User: The target is BolA-like protein 2.

Target sequence: MSQFNAMTLVHKLKEQLNTQYVNVEDESDGCGAKFSATIVSEQFVGKSLLEKHRLVNKALAEELKEIHAFSQKTYTPEEWEKVKPQEEPEE

Starting minibinder: QPSLRGLSRRERRRVRRRRQLREFEKRLREAIRNRRSSTPEELRDPEYRRDFISLFEDLIEMYREIMQ

The two are predicted to dock like this:
């Protein structure tokens, strides 16, 4: 069906947005039509939430034409530190 | 200490949910502010409108995930 899988999107996002962290999950039941992404980039610093969203949409413009649904969560590295999962020892 | 794992897991989930709700509220307020600051020229752009709609769709999905 689609030539794009989760790793294709990861590579594109890293290349286009110089990401510090990216995770893409395929959430379709084997069709490759729905993905969700968590994207962390310093290029988001100083930008509004919509501006971050639009940067991602532009970076993936060609891929999004073939993907049925794409959900994204964008963060600066500073924002990500406040929300990322923690696996720290008890103290 | 065998029983601490069950309680710790439940408590970690509750703390995580509260954090997620605060982040959701922050993002929702930012999206509303972005909409209020949109110019007429921006709103006439179909790509701008589509991107804005998709931003709110992401917020709805985020809320669903938190509340499941």

Model: The structures and binding effects discussed here, however plausible, are computed rather than measured.

User: The first design is R35Y/F52L. Binder Arg35 has no steady target contact, while Phe52 rests against target Leu50. What is the predicted verdict?

Model: Beneficial, so this becomes the baseline. Leu52 still meets target Leu50, and Tyr35 finds no lasting partner. Target His53 loses a hydrogen bond from binder Ser54 and packing from Asp58. The contacts don't explain the gain, and neither mutation can be credited alone.

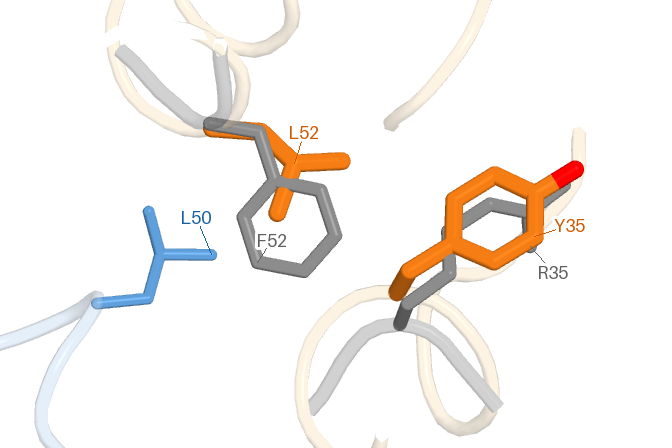
R35Y/F52L with target Leu50, showing old side chains in gray, new ones in orange and target residues in blue. These views use one predicted model apiece and draw its polar contacts as dashes; the text follows the consensus of the predictions, so the two can differ.

User: Binder Asn34, in helix 2, lies against target Leu50 and hydrogen-bonds to its backbone. Does N34T make the association less stable?

Model: Yes, the predicted association is far less stable, so the baseline stands. Thr34 keeps the packing but loses the hydrogen bond, and the binder shifts on the target. Threonine's hydroxyl probably cannot reach as far as the amide.

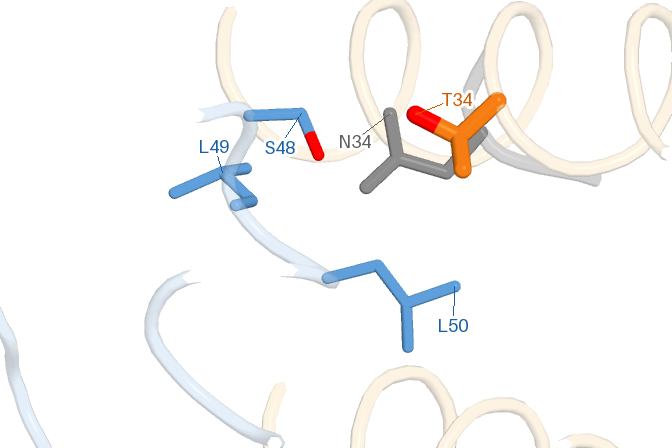
N34T with target Ser48, Leu49 and Leu50.

User: In helix 4, binder Ser54 only grazes target His53 and Asn57. Is S54Y predicted to strengthen or weaken binding?

Model: It is predicted to strengthen it, and the mutation joins the baseline. Tyr54 just brushes target Asn57, while binder Glu65 loses its salt bridge to target Lys73. Neither change accounts for the improvement.

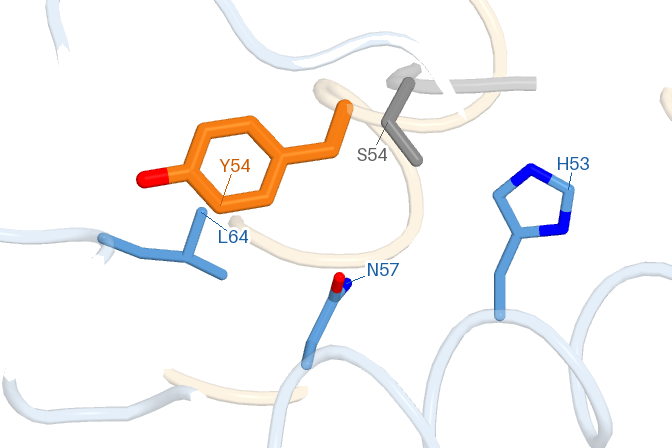
S54Y with target His53, Asn57 and Leu64.

User: One turn along, binder Asp58 sits against target Ser71 and hydrogen-bonds to it, to His53 and to the Gln72 backbone. Briefly: D58S and binding?

Model: It improves predicted binding and is carried forward. Ser58 keeps only the bond to the target's Gln72 backbone, but binder Arg27 and Met62 now contact target Lys73, and binder Glu61 meets target Ala69. A small, uncharged side chain may let the helix settle more comfortably against the target's strand.

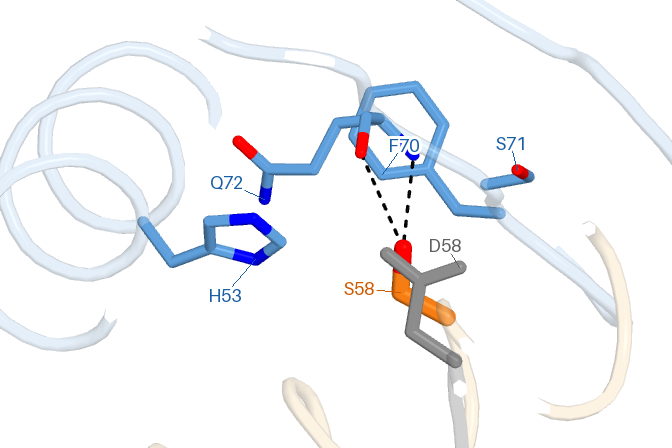
D58S with target His53, Phe70, Ser71 and Gln72.

User: S58Y replaces that serine, with its bond to the target's Gln72 backbone. Is the effect on affinity positive, negative or null?

Model: Strongly negative in the predictions, so Ser58 stays. Tyr58 lies against target His53, Gln72 and Lys73, but the backbone bond disappears, as does the packing just gained by binder Arg27, Glu61 and Met62. The bulky ring likely props the surfaces apart.

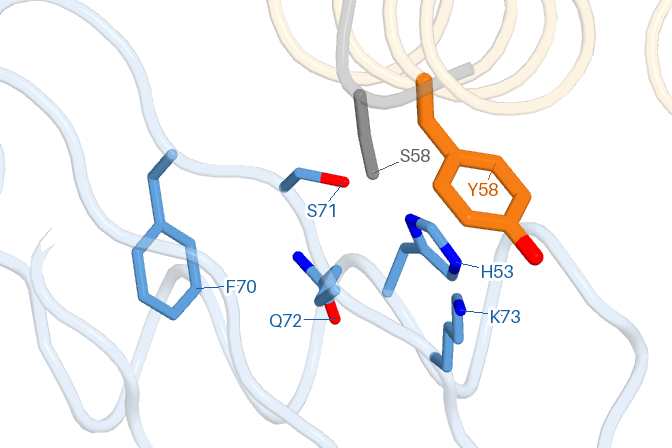
S58Y with target His53, Phe70, Ser71, Gln72 and Lys73.

User: Binder Arg19, in helix 2, makes no consistent contact with the target. Does R19H enhance binding?

Model: No, computed binding is essentially unaltered, and the baseline holds. His19 doesn't engage the target either, which probably explains why the swap matters so little.

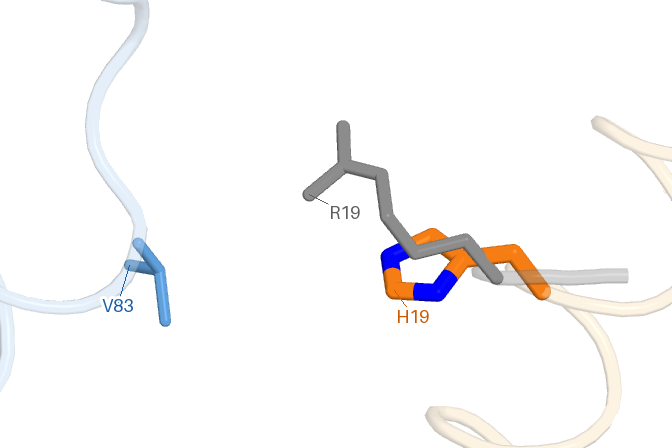
R19H with target Val83.

User: In the current baseline, binder Tyr54 leans on target Leu64. What is the verdict on Y54S, which restores the serine?

Model: It is predicted to be beneficial, and becomes the baseline. Ser54 only skims target His53, Asn57 and Gln72. Binder Glu23 gains contact with target Val83, while binder Glu61 leaves target Ala69. Binder Arg27 trades its contact with target Lys73 and hydrogen bond to Tyr75 for packing against Leu49 and a bond to the Thr74 backbone. Tyrosine is favored alongside binder Asp58 and serine alongside Ser58, so the preference at position 54 may depend on that neighbor.

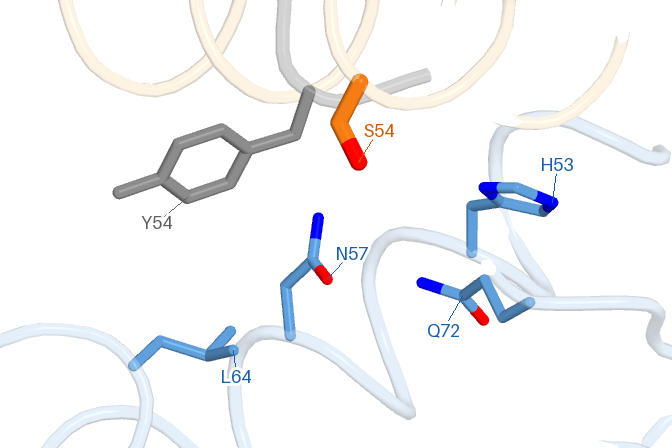
Y54S with target His53, Asn57, Leu64 and Gln72.

User: Binder Asn34 still touches target Leu50 and bonds to its backbone. Does N34S make the association less stable?

Model: Yes, the modelled association becomes less stable, so Asn34 remains. Ser34 touches target Leu50 without the hydrogen bond, and binder Glu30 loses its bond to the target's Leu49 backbone. Like threonine, serine seems too short to stand in for the amide.

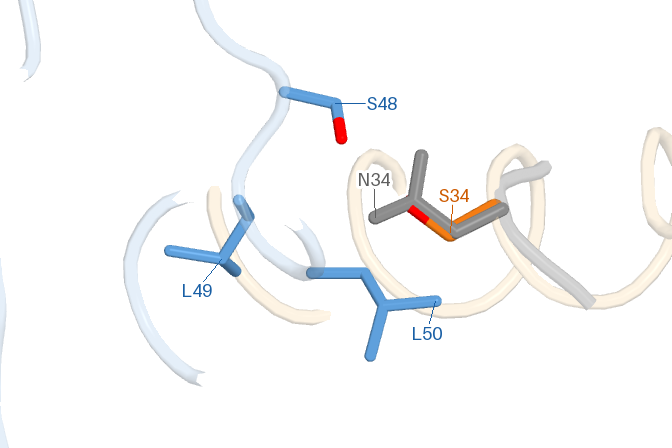
N34S with target Ser48, Leu49 and Leu50.

User: N34G/Y48H changes the same asparagine along with binder Tyr48, which rests on target Leu50 and Arg54 from helix 4. Is this design predicted to strengthen or weaken binding?

Model: It is predicted to weaken it, and neither mutation is kept. Gly34 hardly reaches target Leu50, and His48 hydrogen-bonds to target Arg54 in place of the tyrosine's packing. Binder Glu30 again loses its backbone bond, though Ser58 gains packing with target Gln72. The thinner cover around target Leu50 may be responsible, but the two effects can't be separated.

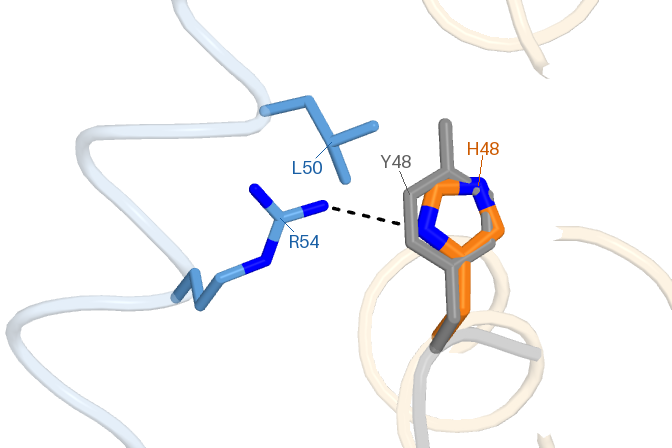
Y48H with target Leu50 and Arg54.

User: From helix 2, binder Arg27 lies against target Leu49 and Tyr75 and bonds to the Thr74 backbone, while binder Tyr48 covers target Leu50 and Arg54. Briefly: R27K/Y48K and binding?

Model: It greatly impairs predicted binding, so the baseline is unchanged. Lys27 retains only target Leu49, and Lys48 scarcely meets target Arg54. Lost packing and a new positive charge near that arginine are plausible causes, though neither mutation is tested alone.

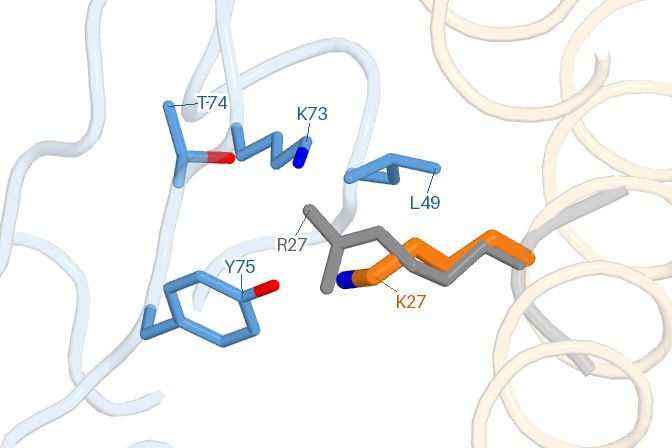
R27K with target Leu49, Lys73, Thr74 and Tyr75.

User: Binder Leu55, in helix 4, nestles against target Leu49, Leu50 and His53. Is the effect of L55F on affinity positive, negative or null?

Model: The expected effect is negative, and Leu55 stays. Phe55 meets the same residues and adds a backbone hydrogen bond to target His53, while binder Ser54 gains bonds to target His53 and Asn57. However, binder Glu23 loses target Val83. The larger ring may disturb the overall fit more than the added bonds can repay.

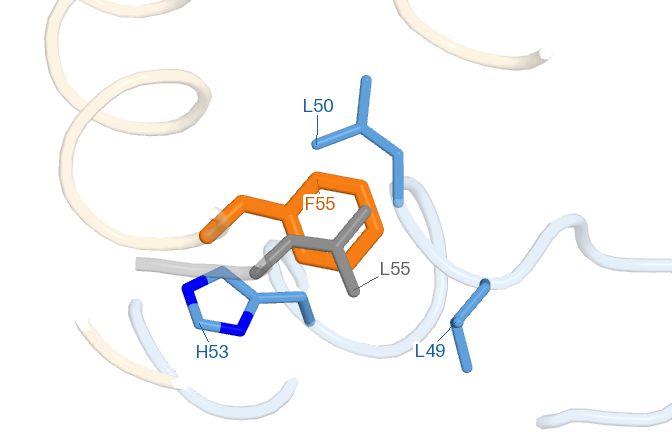
L55F with target Leu49, Leu50 and His53.

User: Binder Arg50, also in helix 4, has no regular partner on the target. Does R50Q enhance binding?

Model: No, predicted binding is about the same, and the mutation is not adopted. Gln50 has no partner either, so the charge here seems to matter little.

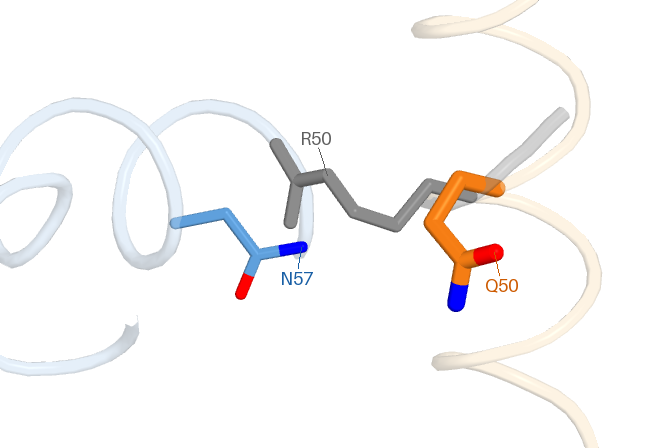
R50Q with target Asn57.

User: Binder Gln20, in helix 2, likewise lacks a steady target contact. Verdict on Q20R?

Model: Neutral in the predictions, so the baseline stands. Arg20 makes no lasting contact. Nearby, binder Glu23 gains packing and a hydrogen bond with target Tyr75, apparently without net benefit.

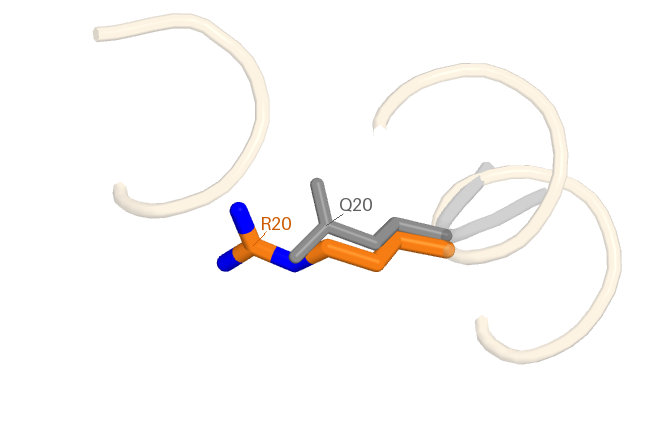
Q20R, with no target residue close enough to be drawn.

User: R27M replaces binder Arg27, which touches target Leu49 and Tyr75 and bonds to the Thr74 backbone. Does it make the association less stable?

Model: No, computed stability is about the same, and the baseline keeps Arg27. Met27 gives up the hydrogen bond but preserves both packing contacts. This suggests that a long side chain spanning target Leu49 and Tyr75 matters more here than positive charge.

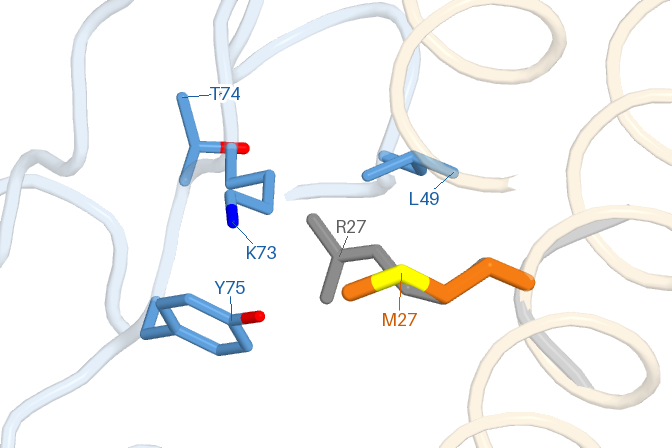
R27M with target Leu49, Lys73, Thr74 and Tyr75.

User: N34V puts valine where binder Asn34 contacts target Leu50 and bonds to its backbone. Is it predicted to strengthen or weaken binding?

Model: It is predicted to weaken it, so Asn34 is retained. Val34 still touches target Leu50, but its nonpolar side chain cannot hydrogen-bond. Every replacement at this position loses that bond, making it the likely reason asparagine is preferred.

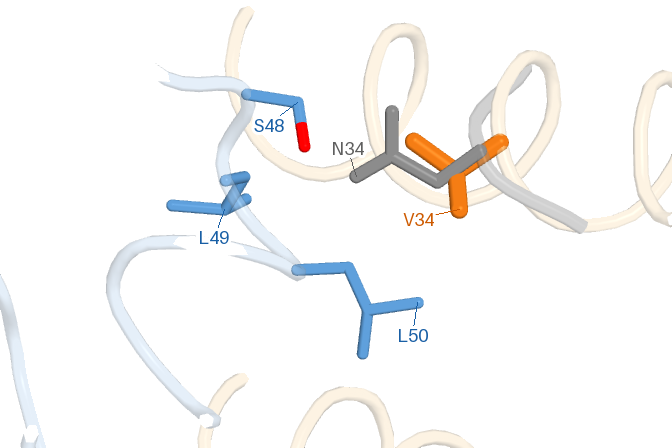
N34V with target Ser48, Leu49 and Leu50.

User: Binder Glu30, in helix 2, rests on target Leu49 and hydrogen-bonds to its backbone. Briefly: E30Q and binding?

Model: No appreciable effect is predicted, and Glu30 stays. Gln30 keeps the packing without the bond, so a side chain of similar shape appears to be enough.

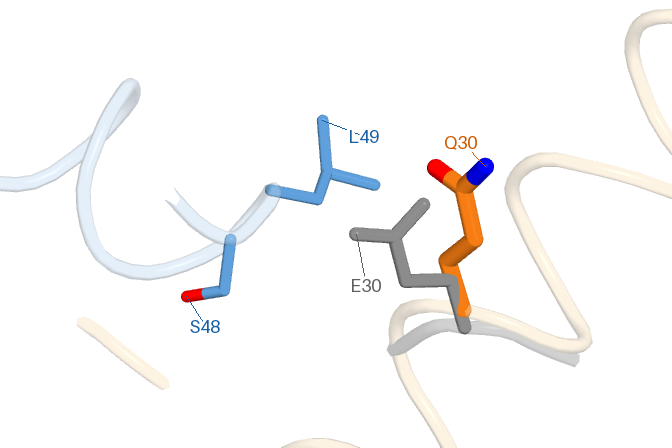
E30Q with target Ser48 and Leu49.

User: Which design ranks highest overall?

Model: The one carrying R35Y/F52L/D58S, whose predicted binding is far better than that of the start, with a confidently modelled interface.

Its sequence: QPSLRGLSRRERRRVRRRRQLREFEKRLREAIRNYRSSTPEELRDPEYRRDLISLFESLIEMYREIMQ

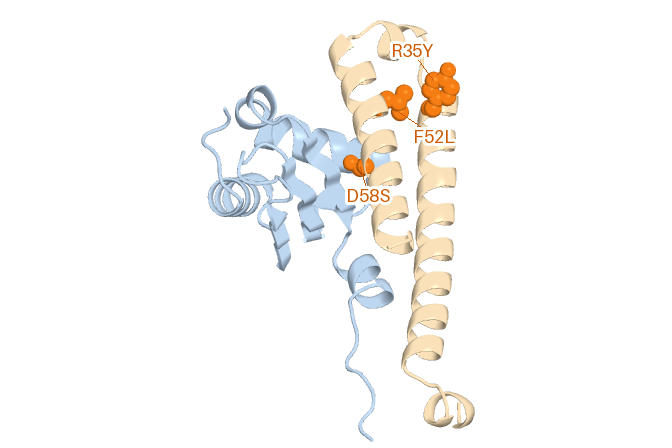
The whole final complex, with the target in pale blue, the binder in pale orange and side chains that differ from the start as orange spheres.

User: What does this target want from a binder?

Model: The predictions favor close cover of target Leu49 and Leu50 by binder helices 2 and 4. That means leucine at binder position 55, with Leu52 and Tyr48 alongside, and asparagine at 34 to bond with the target's Leu50 backbone. Binder position 27 accepts arginine or methionine across target Leu49 and Tyr75, and position 30 accepts glutamate or glutamine. At 58, a small serine that bonds to the target's Gln72 backbone fares best, paired with serine at 54. Binder Asp51 and Glu65 form modelled salt bridges with target Arg54 and Lys73 respectively, though no mutation tests their worth.

The predictions argue against bulky rings at binder positions 55 and 58, and against giving up the amide at 34. Replacing Tyr48 also looks risky, although that evidence comes only from paired mutations.